# Side-chain requirements of a minibinder against pyridoxine/pyridoxamine 5'-phosphate oxidase

A surface that mixes hydrophobic side chains with charged ones poses a double problem: a binder must cover the nonpolar patches while compensating the polar groups it takes out of water. The site considered here, on bacterial pyridoxine/pyridoxamine 5'-phosphate oxidase, is such a surface, spread over helices, strands and loops. All structures and changes in binding are computational predictions, and none has been checked by experiment.

Target sequence: MKEKELFHMRKDYAPQPLTKEELSPDPFMQFGRWFSDASLYETAEPNAMILSTCGLDMLPSSRVVLLKKYSPEGFVFFTNYNSRKGIQLKQNPNASILFFWPETMRQVRIEGSTERTSERDSDEYFNSRPAESRATAMASRQSEPLENKEQFENEVEKILKYSEEDISAGSILARPLHWGGYILKPSLFEFWQGGTNRAHDRFEYLKESPDQPFWTITRLYP

Starting minibinder, 94 residues: RKKLRLAFMESDDPDLQAFAAFYRIQYGSYAEDANFTFEGSGLTPKEMLRAIRERRPDILKILFGDQDLDPDDFSEEDIREIIIAFQGYILFRN

Modelled complex:
Amino acid sequence: MKEKELFHMRKDYAPQPLTKEELSPDPFMQFGRWFSDASLYETAEPNAMILSTCGLDMLPSSRVVLLKKYSPEGFVFFTNYNSRKGIQLKQNPNASILFFWPETMRQVRIEGSTERTSERDSDEYFNSRPAESRATAMASRQSEPLENKEQFENEVEKILKYSEEDISAGSILARPLHWGGYILKPSLFEFWQGGTNRAHDRFEYLKESPDQPFWTITRLYP
Amino acid sequence: RKKLRLAFMESDDPDLQAFAAFYRIQYGSYAEDANFTFEGSGLTPKEMLRAIRERRPDILKILFGDQDLDPDDFSEEDIREIIIAFQGYILFRN
């Protein structure tokens, strides 16, 4: 019983080798396949990703952000444009994102350049959010010093109270100009599959030129 | 065969009302993602829904209420719609 239970537990999480023949030629499709697996097996939020940025001081900075949409056009997240990441992306649009999925022993690294999403896309997404999320975005001066957490919490509650009083709450909370979306347009994907024996499988998808019609897939040394 | 009811579309819960609005706008994008994900995992739509029922019944209850989502009772089209809603909610909820 005990050995069988342990075997089942490890079999549920046992990694499978990754081969070039099993890979999609489209890295967005391959990402989607792994994202679906992450949604089933990962205990953390599968759309959490580490965003790395670097401004003019050449000092990289990283933090977790949440993937909100992906398509062949790129990977979208929303943020405060005046935050540290927002300032760095304005200075240098090049960035990387990393998905870390330990339950499947997987990582996906994506490199590319960022652009702000359109005002319409940012407005549309902001207005789809729950009222508390919108109020928090309106009140927050993200990355700035906060001396008193209660004052921030009170400001959020005040914004919520006014929106509820005006019956048409959704139409009153206009999106702050400092809050909106970025889309990362990839030039490189790396799919990393851990194994039971330390011999990881690593495949890089590279588009060396924007005009290149296909991704070049290369196995990398572990 | 049972008729799938999208309970989250009818909910009085403000968070689900927001998700329903998001889902309506983004439906096509998530359908394409759902169609491509199973070949990598080796799962058919029925197998994927069984996996979701086993591993994330909490999300299915949020989205579909107390409906019994036995894959054998639904068309493949309905099963794919359940999977699309599931994946969309993962992106939306946080």

In the starting model, binder helix 1 reaches target M29, E124, Y125, S128 and P130, while helix 2 gathers around target L40. Helix 4 and the C-terminal tail run from target F35 and S39 to target K68 and R129. Each design is compared with the template, the best design up to that point. Residues belong to the binder unless assigned to the target.

## 1. Y30Q and F92E

Y30 in helix 1 has no steady partner on the target, whereas F92 in helix 4 lies against target R129 and P130, with a backbone hydrogen bond to the arginine. The double mutant is predicted to bind much more weakly, and no reliable complex emerges. Replacing an aromatic ring with a carboxylate beside proline may be costly, although Y30Q could contribute.

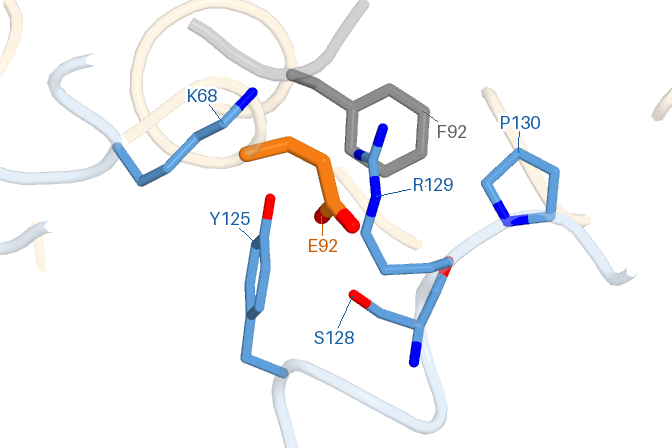
F92E overlaid on the template pose near target Y125, R129 and P130, with the old side chain gray, the new one orange and target residues blue. In every panel, a dashed line is a polar contact in that particular model; the discussion ignores those that don't recur across predictions.

## 2. I90T and L91W

In helix 4, I90 touches target P46, and L91 sits among target F35, N47, L67 and K68. Mutating both is predicted to destabilize the complex severely, leaving the binder's placement uncertain. Threonine offers less nonpolar surface and tryptophan may be too large, but their effects cannot be separated.

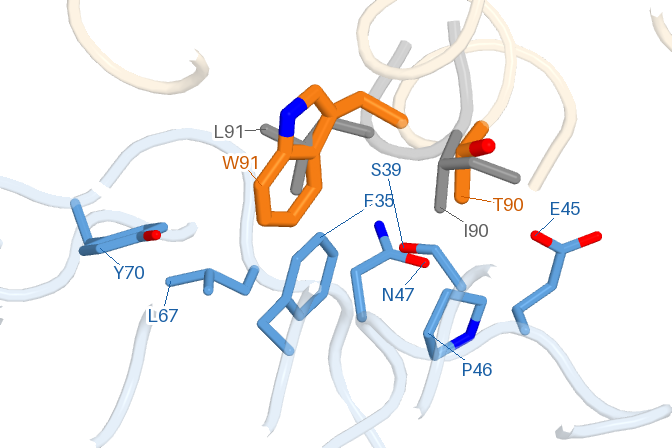
I90T and L91W with target F35, P46, N47 and L67.

## 3. G40A

G40 in helix 1 only grazes target R33. Alanine is predicted to be harmless but no improvement, so the template stands. A40 meets target M29 and G32 and makes a backbone hydrogen bond to target R33. New contacts from F36 and T37 may be offset by losses at M48, Q87 and L91.

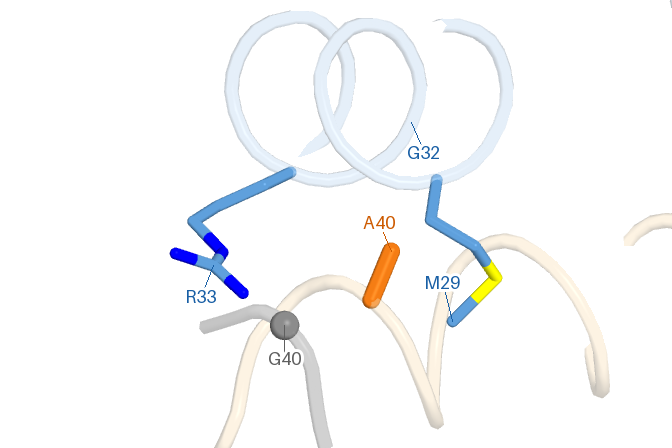
G40A near target M29, G32 and R33, with the earlier binder overlaid on the new pose.

## 4. A21R

A21 in helix 1 makes no lasting contact with the target. The arginine variant underperforms badly in silico and has no dependable binding pose. The contacts do not explain why.

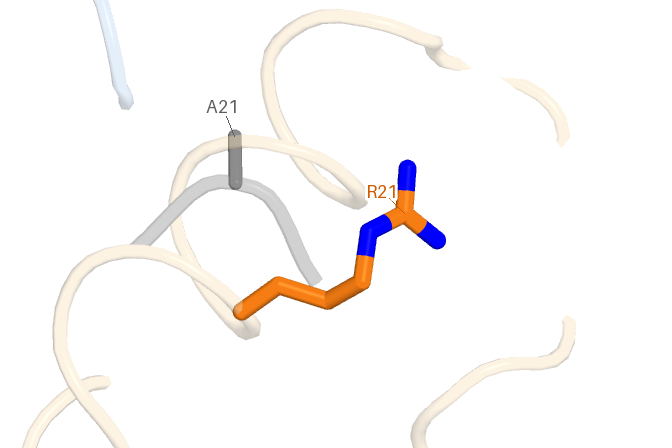
A21R overlaid on the template pose, with no target residue close enough to draw.

## 5. L43I and M48K

L43 is a loop residue without a regular target partner, and M48 in helix 2 rests on target L40. Together the mutations are predicted to be very harmful, and the binder cannot be placed reliably. A charged lysine may suit the leucine patch poorly, or the β-branched isoleucine may disturb the loop.

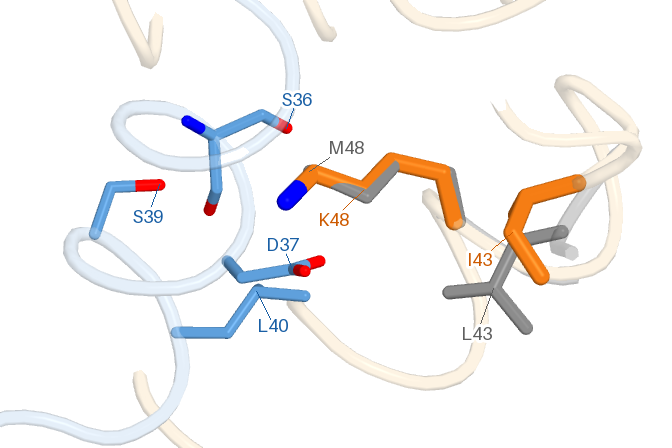
L43I and M48K overlaid on the template pose near target S36, D37, S39 and L40.

## 6. S41T and R55N

S41 in helix 1 does not consistently reach the target, while R55 in helix 2 lies along target L40 and Y41. This design is predicted to bind far more weakly, with no well-defined pose. Asparagine is probably too short to cover the same surface as arginine, though S41T may share the blame.

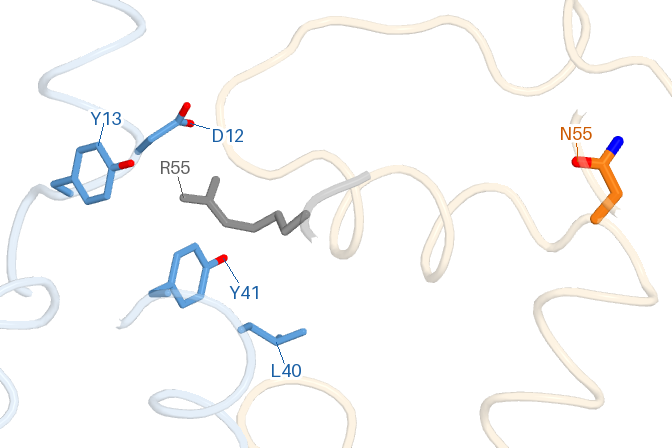
R55N overlaid on the template pose near target D12, L40 and Y41.

## 7. D68E

D68 occupies a loop with no steady target contact. Predicted binding is essentially unchanged, and the mutation is not kept. E68 also stays out of the interface, as might be expected for so conservative a change, although S29 gains a hydrogen bond to target K69.

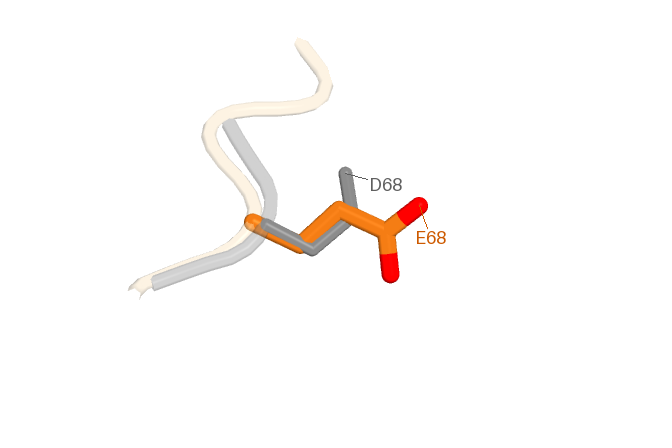
D68E, with no target residue near enough to show.

## 8. R93Y

R93 in the tail brushes target E45. With tyrosine here, the design underperforms in silico. The ring only skims target E45, L66 and K68, while N94 loses hydrogen bonds to target E45 and K68, and Q87 loses its bond to target S36. These losses may outweigh the extra packing gained by F36.

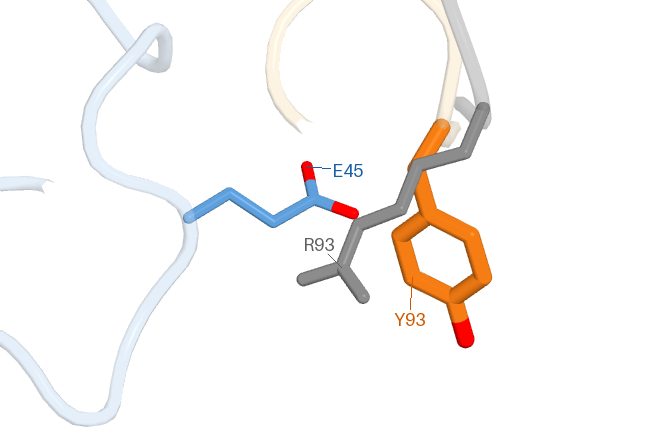
R93Y beside target E45.

## 9. F22A

F22 in helix 1 presses against target Y125 and S128. The alanine variant is predicted to bind more tightly and becomes the template. A22 retains only target S128, but farther along the helix E32 forms a salt bridge with target K69, and D33 touches that lysine and hydrogen-bonds to the backbone of target Y70. Removing the ring may let helix 1 settle more favorably, despite contacts lost by M48, A51 and Q87.

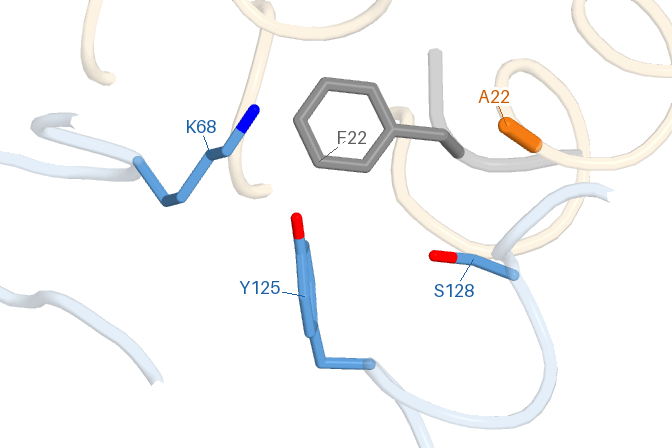
F22A with target K68, Y125 and S128.

## 10. A21R

On the template carrying F22A, A21 still lacks a steady target partner. Arginine is predicted to be strongly harmful here too. No trustworthy pose results, and the cause remains unclear.

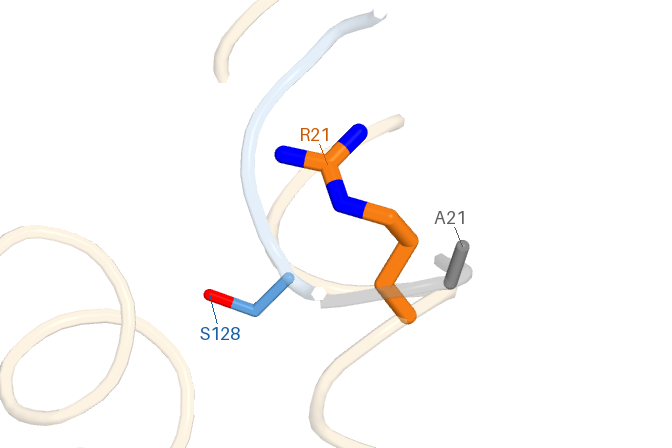
A21R overlaid on the template pose near target S128.

## 11. I62A

I62 lies in helix 3 and has no persistent contact with the target. Shortening it is predicted to destabilize the complex greatly, and the binding mode becomes uncertain. The isoleucine may support the binder's own hydrophobic core, which would hold the contacting helices in place.

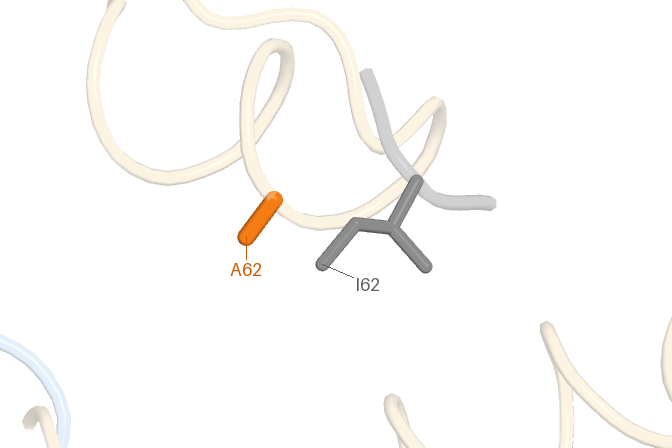
I62A overlaid on the template pose, with no target residue within drawing range.

## 12. G40A

In the current template, G40 makes a backbone hydrogen bond to target R33. The alanine variant is predicted to bind much more tightly and is carried forward. Its methyl group fits against target M29 and G32, while Q26 gains a hydrogen bond to target E124, F36 reaches target F28 and A51 returns to target L40. Alanine plausibly fills a small gap and steadies the helix. Since it is neutral in design 3, its benefit appears to depend on F22A.

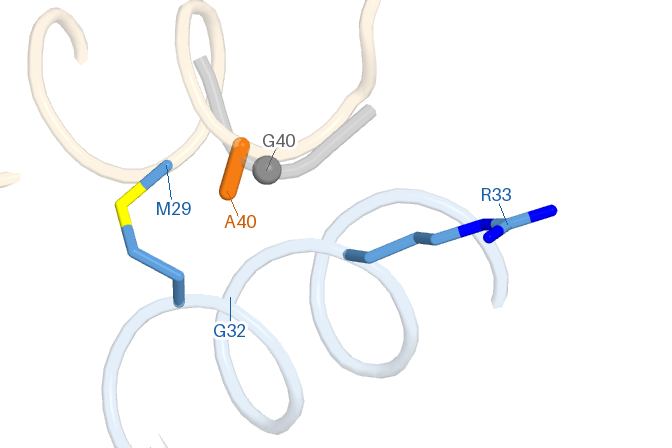
G40A with target M29, G32 and R33.

## 13. E39W

E39 in helix 1 makes glancing contact with target M29. Tryptophan is predicted to be harmful. The indole does settle on that methionine, and N94 gains backbone hydrogen bonds to target K68 and R129, but Q26 loses its bond to target E124. The added packing may come at the cost of shifting helix 1.

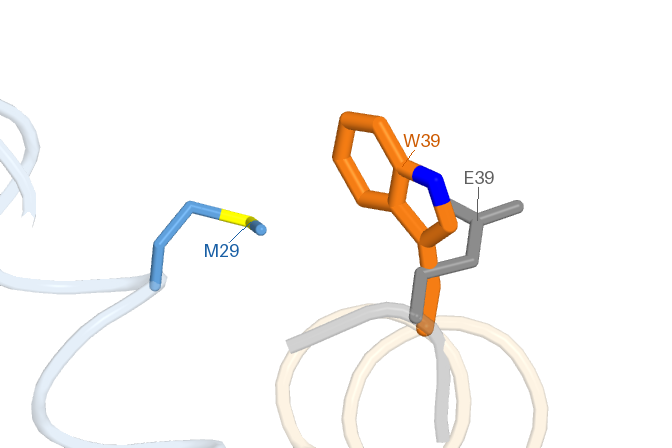
E39W beside target M29.

## 14. A40W

A40 nestles against target M29 and G32. With tryptophan in its place, the design is predicted to bind far more weakly. W40 contacts target M29 and R33, while A22 and I25 leave target S128 and Q26 releases target E124. The large ring probably cannot sit where the methyl does and levers helix 1 away.

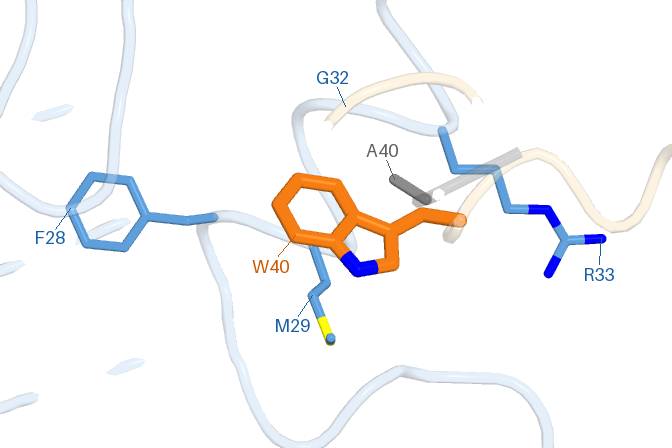
A40W with target F28, M29, G32 and R33.

## 15. F36L

F36 in helix 1 is surrounded by target F28, M29, Y70 and P72. Leucine performs about equally in silico, and the template keeps phenylalanine. L36 touches only target Y70 and S71, but T37 gains contacts with target F35 and Y70, and F38 with target S36, which may compensate.

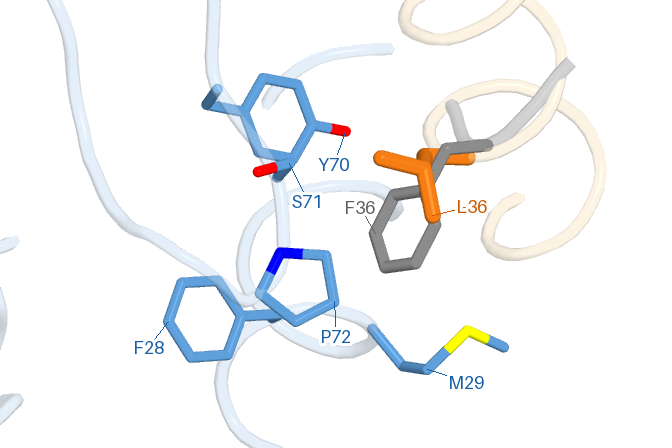
F36L with target F28, M29, Y70, S71 and P72.

## 16. A22D and N94M

A22 rests on target S128, and in this template the terminal N94 lightly touches target E45, L66, K68 and R129. The pair is predicted to destabilize the complex substantially. Nevertheless, D22 hydrogen-bonds to target S128 and forms a salt bridge with target R129, and M94 lies on target E45 and L66. These gains may not repay the desolvation of aspartate or the lost contacts of Q26 with target E124 and L91 with target K68. Neither mutation is tested alone.

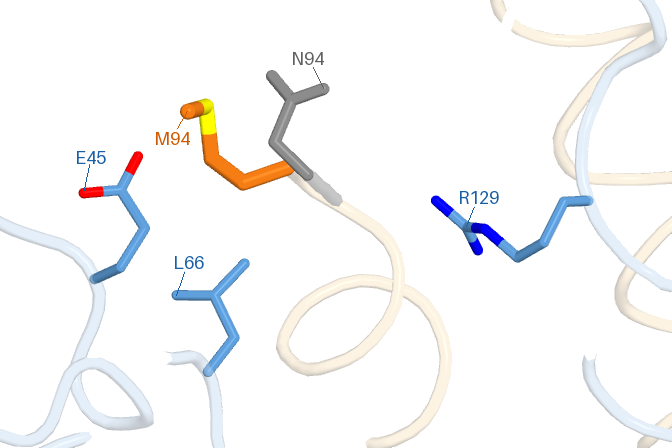
N94M with target E45, L66 and R129.

## 17. R55H and R56M

R55 forms a salt bridge with target D12 and covers target L40 and Y41, while R56 in the following loop also touches target L40. The design falls far below the template in silico, without a credible pose. Loss of the arginines' reach and charge is a likely reason, consistent with design 6, though neither design isolates R55.

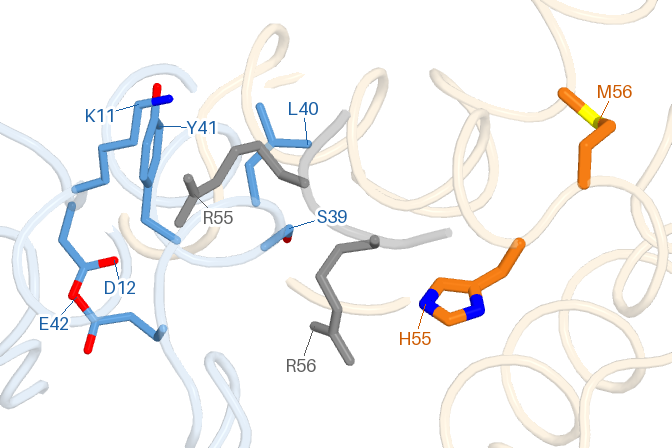
R55H and R56M overlaid on the template pose near target D12, L40, Y41 and E42.

## 18. A21R and D33T

In helix 1, A21 has no stable target contact, while D33 touches target K69 and hydrogen-bonds to the backbone of target Y70. The double mutant outperforms the template in silico and replaces it. R21 hydrogen-bonds to the backbone of target N127, despite the nearby positive charge of target R134. T33 preserves the bond to target Y70 and now packs against that residue. Q26 also reaches target Y125, and T37 and Q87 meet target F35. Given designs 4 and 10, arginine may be accommodated only with D33T, G40A or both, and the gain cannot be assigned to either new mutation.

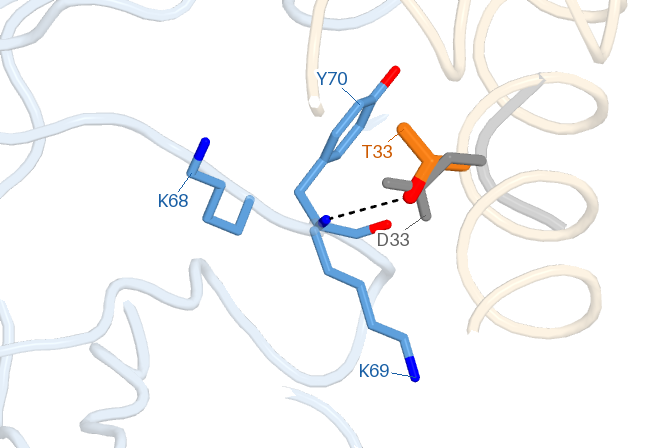
D33T with target K68, K69 and Y70.

## The resulting design and what the target favors

Design 18 is the best overall. It carries A21R, F22A, D33T and G40A and is predicted to bind much more tightly than the starting minibinder.

Final sequence: RKKLRLAFMESDDPDLQAFARAYRIQYGSYAETANFTFEASGLTPKEMLRAIRERRPDILKILFGDQDLDPDDFSEEDIREIIIAFQGYILFRN

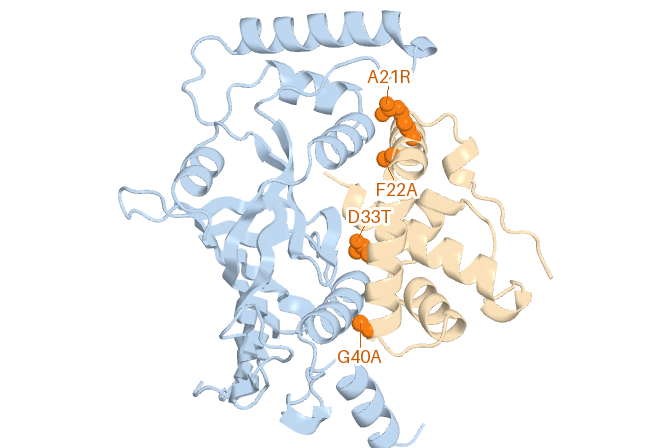
The final complex, with the target pale blue, the binder pale orange and the side chains that differ from the start shown as orange spheres.

The predictions favor a helix 1 with small side chains at two positions: alanine at 22 against target S128 and, in its company, alanine at 40 against target M29 and G32. Position 36 accepts either phenylalanine or leucine beside target Y70. In the favored model, polar residues complete this face, with Q26 bonding to target E124, E32 pairing with target K69, and T33 and T37 bonding to target Y70. Arginine at 21 is favored only in the final combination.

Elsewhere, the predictions support keeping A51, I52 and the long arginines at 55 and 56 around target L40. They also support hydrophobic I90, L91 and F92 against target P46, K68 and P130, respectively, and a tail that lets N94 form hydrogen bonds. This evidence is less direct, resting mostly on modelled contacts and paired mutations.

The changes to avoid, according to the predictions, are tryptophan at 39 or 40, tyrosine at 93, the pairing of A22D with N94M, and shortening I62 to alanine. Added local contacts are not sufficient: the models favor side chains that fit their own patch while leaving the rest of helix 1 seated on the target.